# A helical minibinder against EthD

The target was the ethyl tert-butyl ether degradation protein EthD from Chloroflexota, or possibly one domain of it. The site comprised a helical stretch, a neighbouring strand and the loop joining them.

Target sequence: MAKMRILNIVGTDCPENEAKFDKWYNEVHIPLLFKYKGLKKVTRYRLMTASQGQGAKFLAIYEYDDKAAMDAFPNSPEFKAAIDEMNGTWKDNMFQIIWAANYQPIKTWER

The binder had 63 residues, arranged as two helices and a connecting loop.

Starting sequence: MKKKKLTKKEKILERIERARRFFSQIYLFSQGPSDNPSEELKEFLDKKLEKFVKEELKKLLKE

The two are predicted to dock like this:
């Protein structure tokens, strides 16, 4: 029932301009990234609480059907276009990428 | 007195250092987790950073 995908997870923060960052991410960044057909789903989360060591205010979970789709994304024209737009918009007040990781699925349990 | 009022030169250098850090983070977090990192992305980012740095440095020549 549950779709089991490769995850790329990215933690970010922008304390100097959080409202601009959040709006830009939703309205500009994700739509550009989604032009790449290998990207199947993106879910964004805001940090509620954390134990010690959690440094990212925002989390984005990017989902791919397989490793090949994920590995090809950085070479794609869609990724390069998104990076170009991002570098232009944030050239003077850059946000922070705190951590990232790739995960493959093991198993899903649902109620 | 801390660097509350930066000179034009100091502002340009600060922007360059922030850009270096930003591009490094982009590569690290898009390719550092990968066991098959992209040399094309590295070259793409390196060229973008080089262009940005050159454009910032030209501002010092326009006095």
């Amino acid at each position: 029932m549950a779709k089991m995908r490769i995850l790329n997870i990215v933690g970010t923060d922008c304390p100097e301009n959080e409202a601009k960052f959040d709006k830009w991410y939703n309205e500009v960044h994700i739509p550009l990234l989604f032009k790449y057909k290998g990207l199947k789903k993106v879910t964004r989360y805001r940090l509620m609480t954390a134990s010690q060591g959690q440094g990212a205010k925002f989390l984005a979970i990017y989902e791919y059907d397989d490793k090949a789709a994920m590995d090809a994304f950085p070479n794609s024209p869609e990724f390069k276009a998104a990076i170009d737009e991002m570098n232009g918009t944030w050239k003077d007040n850059m946000f922070q990428i705190i951590w990232a990781a790739n995960y493959q699925p093991i198993k899903t349990w649902e109620r | 007195m801390k660097k509350k009022k930066l000179t034009k030169k100091e502002k340009i250098l600060e922007r360059i250092e922030r850009a270096r850090r930003f591009f490094s983070q982009i590569y690290l977090f898009s390719q550092g987790p990968s066991d098959n990192p992209s040399e094309e992305l590295k070259e793409f980012l390196d060229k973008k950073l080089e262009k940005f740095v050159k454009e910032e440095l030209k501002k010092l020549l326009k006095e």

Binding was never measured, and every structure and outcome here is a computed prediction. Each mutant was made from the best design so far, called the working design. Swaps always refer to binder residues.

## The target's strand and helical face

The first mutant combined Phe22Met, Phe29Ile and Lys48Gln, a change predicted to help binding greatly. The starting design had no reliable placement on EthD, but now the binder's first helix laid Met22 against target Trp90, Phe95, Gln96 and Ile97. Its Ile29 covered target Ala100, Ala101 and Asn102, with a backbone hydrogen bond to Asn102. From the second helix, Gln48 rested on target Ile83 and hydrogen-bonded to Asp84 and Asn87.

Side chains less bulky than phenylalanine may have fitted the strand better, and a glutamine amide can both donate and accept hydrogen bonds. All three swaps were carried forward, though their separate shares were unknown.

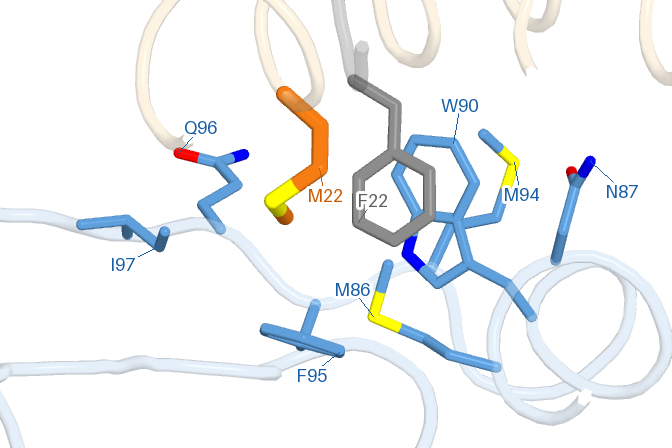
Phe22Met near target Trp90, Phe95, Gln96 and Ile97, with the old side chain gray, the new one orange and target residues blue. Each close-up shows one of several predicted models, with close polar atoms joined by dashes; the text goes by what most predictions agree on, which may be fewer bonds.

Versus the working design, Phe44Met with Lys51Asn and Phe52Val was predicted to bind far worse. On the second helix, Phe44 had lain against target Lys80 and Ile83, Lys51 had paired with target Asp84, and Phe52 had covered target Asn87 and Trp90. The mutant had no dependable pose, perhaps because two broad rings and a positive charge went at once.

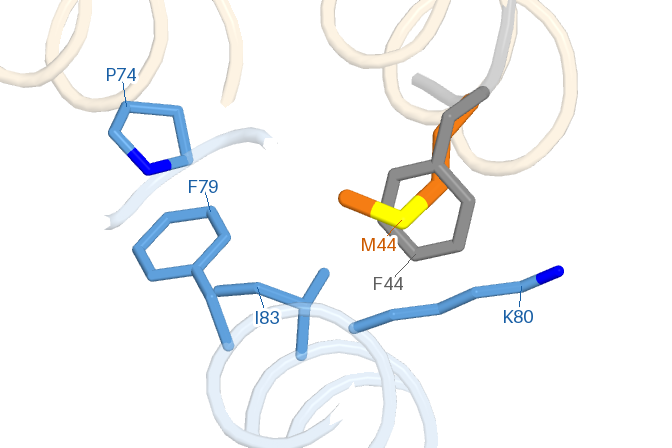
Phe44Met beside target Pro74, Phe79, Lys80 and Ile83.

The modelled affinity with Phe23Leu, Ile26Val and Ser38Gly fell far short of the working design's. Binder Phe23 had leaned on target Asn87, Ile26 had grazed the hydrophobic patch around target Phe79, and Ser38 had hydrogen-bonded to target Asn75. Placement became uncertain. Smaller side chains may have left gaps, and glycine may have loosened the second helix.

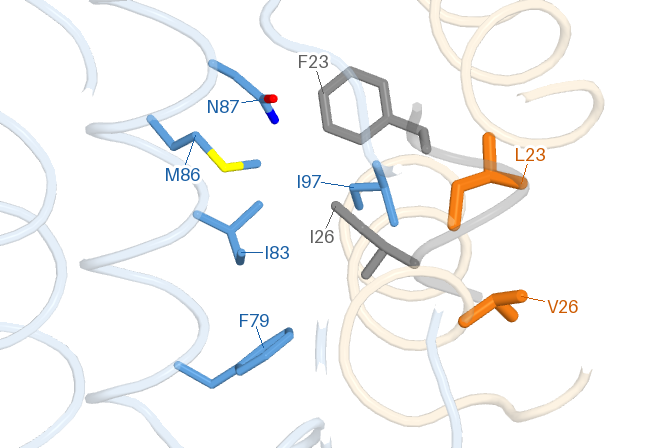
Phe23Leu and Ile26Val with target Phe79, Ile83, Met86, Asn87 and Ile97.

The Arg15Tyr and Phe52Thr change was predicted to hurt binding badly. Binder Arg15, on the first helix, had hydrogen-bonded to the backbone of target Lys91 and rested on Met94. At binder position 52, a small polar threonine probably could not replace the ring against target Trp90. Either swap could explain why the binder no longer docked convincingly.

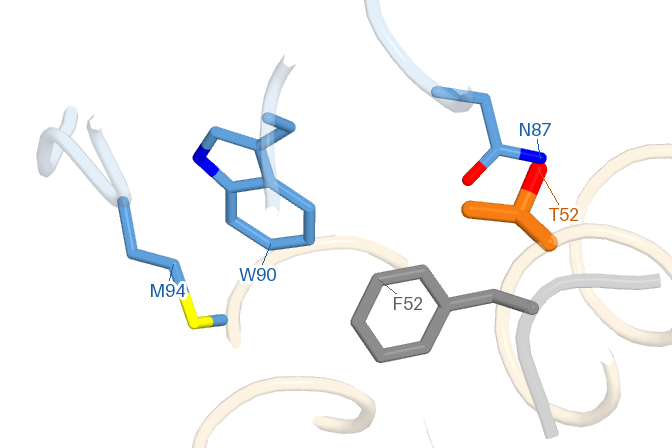
Phe52Thr, laid onto the earlier design's pose, near target Asn87, Trp90 and Met94.

Against the working design, Ser30Phe with the reversion Gln48Lys was computed to bind far worse. In the binder's loop, Phe30 extended serine's contact with target Pro74 to Phe73 and Phe79. Binder Lys48 formed a salt bridge to target Asp84 but gave up glutamine's packing on Ile83 and its side-chain hydrogen bond to Asn87. Binder Lys51 lost its own bridge to Asp84, suggesting that the lysines competed for one carboxylate.

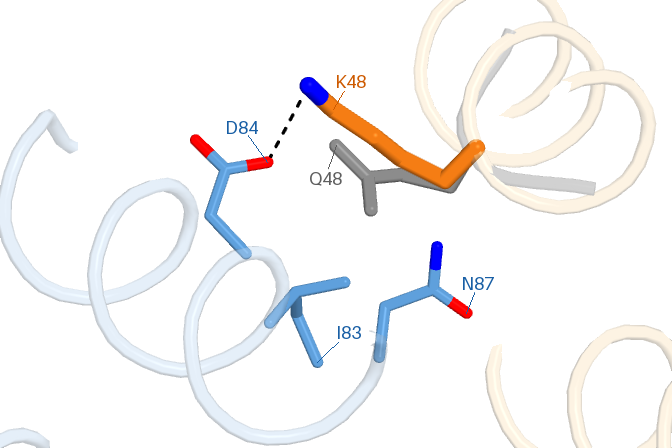
Gln48Lys facing target Ile83, Asp84 and Asn87.

## The target's connecting loop

Predicted affinity with Arg18Tyr, Ile29Val and Phe44Met trailed the working design's by a wide margin. On the first helix, Arg18 had formed a salt bridge with target Glu16 and held Met94 through packing and a hydrogen bond to its backbone. Tyrosine lacked that charge, while the other swaps probably thinned the packing on target Ala100 and Ile83. No trustworthy pose remained.

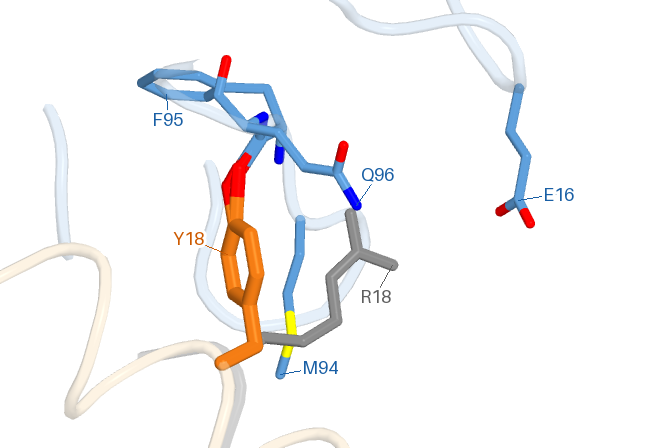
Arg18Tyr near target Glu16, Met94, Phe95 and Gln96.

Together, Tyr27Phe, Ser38Asp and Glu55Asn were predicted to help binding. Binder position 27 made no lasting contact either way, and Asp38 kept serine's hydrogen bond to target Asn75. On the second helix, Glu55 had lacked a steady partner, whereas Asn55 hydrogen-bonded to target Asp92 and the backbone of Lys91. A neutral amide plausibly suited the neighbourhood of that aspartate better than another acid. All three swaps entered the working design.

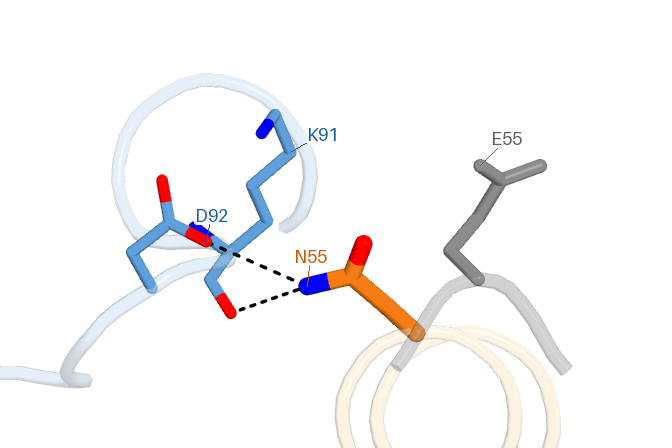
Glu55Asn beside target Lys91 and Asp92.

## The surface around target Pro74 and Lys80

Relative to this new working design, Ser30Phe with Leu61Lys was expected to bind worse. Binder Phe30 again added target Phe73 and Phe79 to the Pro74 contact, while position 61, late in the second helix, had no steady partner before or after. Binder Arg18 lost its packing on target Gln96, and binder Met22 on target Met94, but the contacts gave no clear explanation.

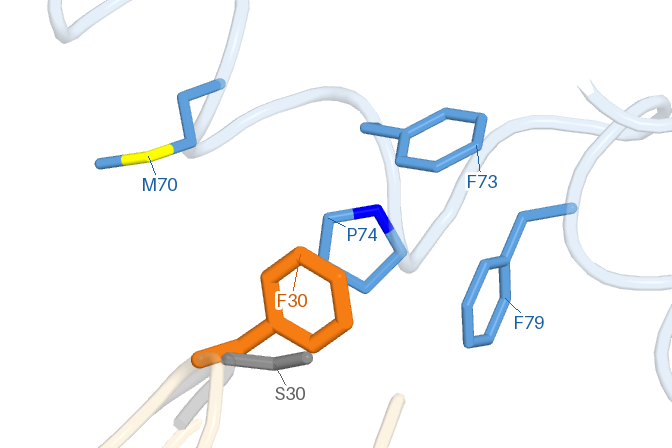
Ser30Phe among target Met70, Phe73, Pro74 and Phe79.

The computed affinity conferred by Glu40Asp and Phe44His lay far below the working design's. Binder Glu40 had touched target Asn75 and formed a salt bridge with Lys80, but the shorter aspartate scarcely reached either. Binder His44 still met target Lys80 and Ile83, although its smaller, more polar ring probably suited their aliphatic surfaces less well.

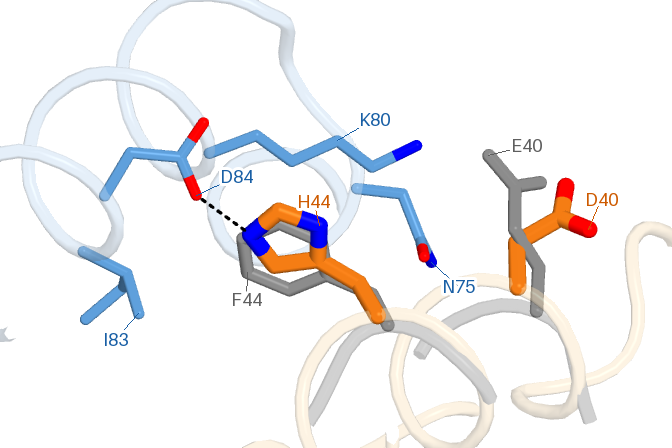
Phe44His and Glu40Asp with target Asn75, Lys80, Ile83 and Asp84.

The Ser30Phe, Pro37Glu and Leu49Tyr change was roughly neutral for predicted binding and was not kept. Binder Phe30 again covered target Phe73, Pro74 and Phe79, while binder Ile26 lost its packing on Phe79, so the ring may have traded one contact for another. Positions 37 and 49 on the second helix did not steadily engage the target in either form.

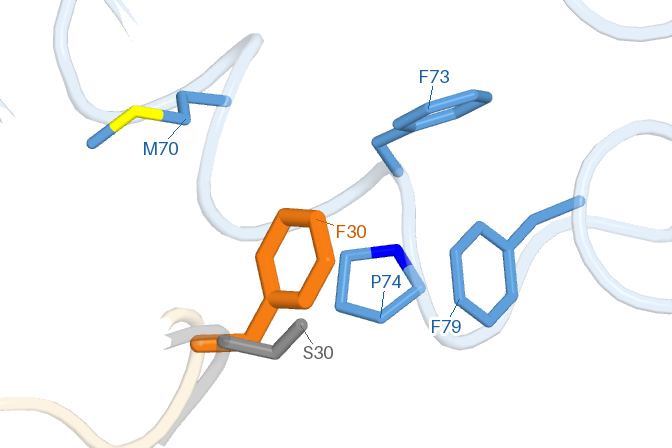
Ser30Phe beside target Met70, Phe73, Pro74 and Phe79.

Versus the working design, Glu40Met with Leu41Phe and Lys59Arg was modelled to bind worse. Binder Met40 lost the salt bridge to target Lys80 and only brushed Asn75. Binder Phe41 added target Phe79 to leucine's contact with Pro74, and binder Arg59 preserved the salt bridge to target Asp92. The missing charge pair at position 40 seemed the likeliest cost.

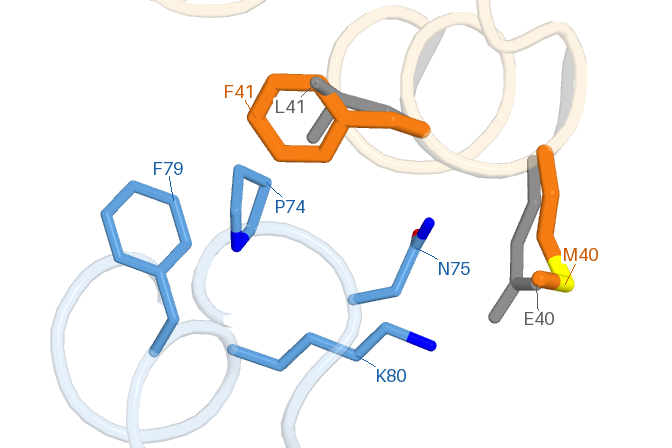
Leu41Phe and Glu40Met near target Pro74, Asn75, Phe79 and Lys80.

## The two ends of the interface

Predicted affinity with Pro37Glu and Glu56Lys exceeded that of the working design, and both swaps were adopted. At the start of the second helix, Glu37 made a backbone hydrogen bond to target Asn75, which proline had not, while binder Asp38 lost its bond there. Binder Glu56 had only skimmed target Lys91 and Asp92, whereas Lys56 hydrogen-bonded to the Asp92 backbone. A positive charge probably suited that acidic spot, though neither swap was tested alone.

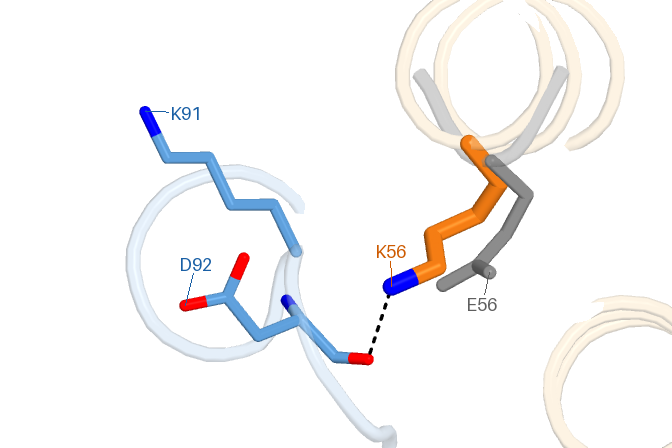
Glu56Lys beside target Lys91 and Asp92.

The Arg15Gly, Arg21Met and Pro33Ser change was computed to hurt binding. Binder Arg15 had by then been bonding to the backbone of target Asp92 and lying against Asn93. Binder Arg21 had grazed target Gln96, and Pro33 in the binder's loop had rested on target Asp71. None of the replacements held a steady contact, and glycine may also have weakened the first helix.

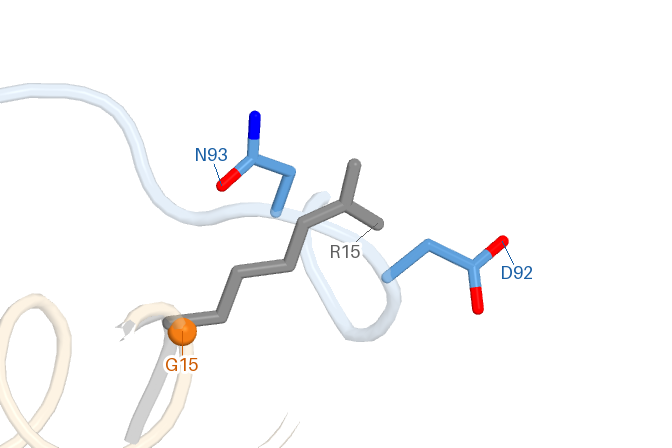
Arg15Gly near target Asp92 and Asn93.

## The central face and its flanks

Compared with the working design, Glu40Leu with Lys51Tyr was predicted to bind far worse. Binder Glu40 had paired with target Lys80, and binder Lys51 with target Asp84, two opposite charges a turn apart on the target's helix. Neither replacement could form a salt bridge, which may explain why the mutant found no settled position on EthD.

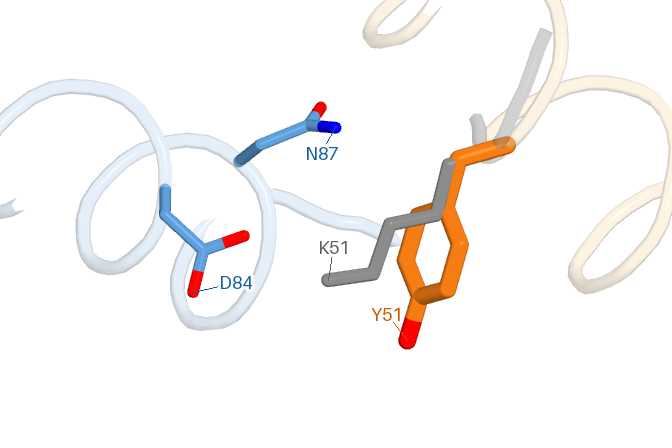
Lys51Tyr, laid onto the earlier design's pose, near target Asp84 and Asn87.

The modelled affinity with the reversions Met22Phe, Ile29Phe and Asn55Glu trailed that of the working design. Binder Phe22 gained target Met86 but lost Gln96. Binder Phe29 kept only target Ala100, giving up Ala101 and Asn102 along with the backbone hydrogen bond. Binder Asn55 had by this stage been only brushing target Lys91, and Glu55 found no steady partner. The pattern suggested that the rings fitted the strand less well.

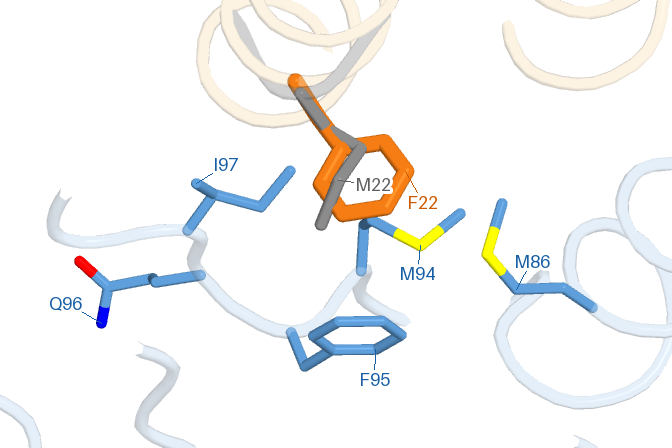
Met22Phe among target Met86, Met94, Phe95, Gln96 and Ile97.

The Leu41Trp and Lys51Leu change was expected to hurt binding severely. Binder Leu41 had sat against target Pro74 and made a backbone hydrogen bond to Asn75, and tryptophan may have been too large for that space. Leucine at binder position 51 removed the charge that had met target Asp84. The mutant could not be placed reliably, and the two effects could not be separated.

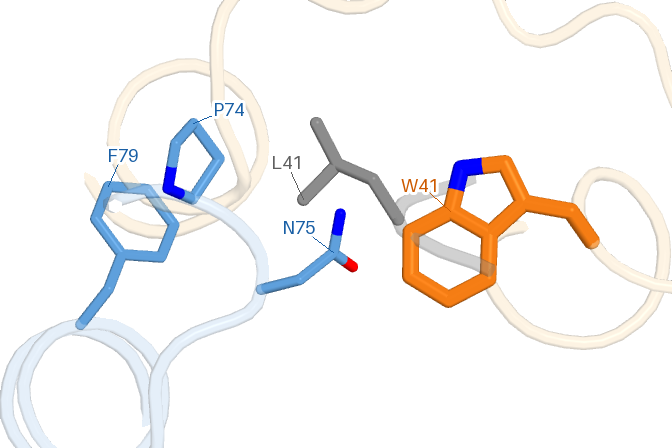
Leu41Trp, laid onto the earlier design's pose, beside target Pro74, Asn75 and Phe79.

Versus the working design, Phe23Ile with Lys59Tyr was computed to bind far worse. Binder Phe23 had rested on target Asn87, and binder Lys59 had formed a salt bridge with target Asp92. No convincing pose survived. Isoleucine, like leucine earlier, may have been a poor substitute for the flat ring, while tyrosine lacked the charge needed to pair with the aspartate.

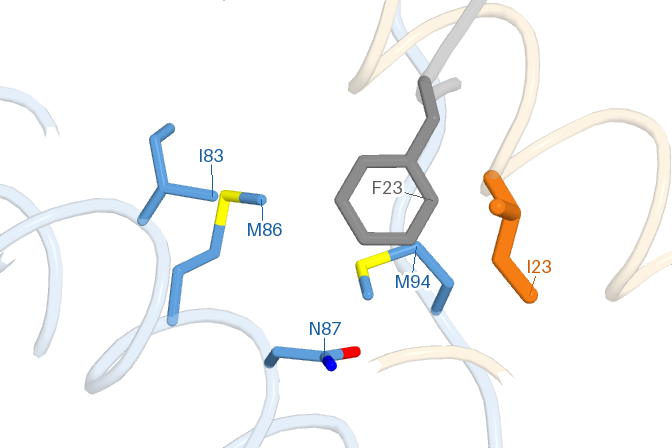
Phe23Ile, laid onto the earlier design's pose, near target Ile83, Met86, Asn87 and Met94.

## The interface as a whole

The best design overall was the one reached with Pro37Glu and Glu56Lys, which also carried Phe22Met, Tyr27Phe, Phe29Ile, Ser38Asp, Lys48Gln and Glu55Asn. It was predicted to bind far better than the starting design, with a confidently modelled interface.

Final sequence: MKKKKLTKKEKILERIERARRMFSQIFLISQGPSDNEDEELKEFLDKQLEKFVKNKLKKLLKE

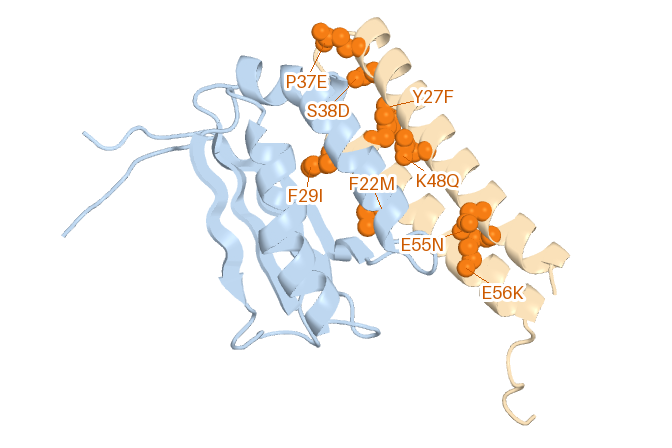
The whole final complex, with the target pale blue, the binder pale orange and the side chains that differ from the start as orange spheres.

Because swaps always came in groups, the preferences at single positions remained inferences. On the binder's first helix, the predictions favoured nonaromatic hydrophobic side chains along the target's strand, with Met22 over target Met94 to Ile97 and Ile29 over target Ala100 to Asn102. They also favoured keeping the ring of binder Phe23 against target Asn87, and arginines at positions 15 and 18 to reach the target's loop backbone and Glu16.

On the second helix, the predictions favoured phenylalanines at binder positions 44 and 52, the former on target Lys80 and Ile83 and the latter finally on target Lys91 and Met94. Between them, the neutral amide of binder Gln48 served target Asp84 and Asn87. The preferred charges complemented the target's: a glutamate at position 40 long enough to reach target Lys80, a lysine at 51 for target Asp84, and lysines at 56 and 59 beside target Asp92.

The predictions argued against shrinking the rings at binder positions 23, 44 and 52, removing those charge pairs, putting a lysine at 48 or placing acids near target Asp92. Added aromatic bulk at binder positions 30 and 41 never came with better predicted binding, even when it touched more of the target.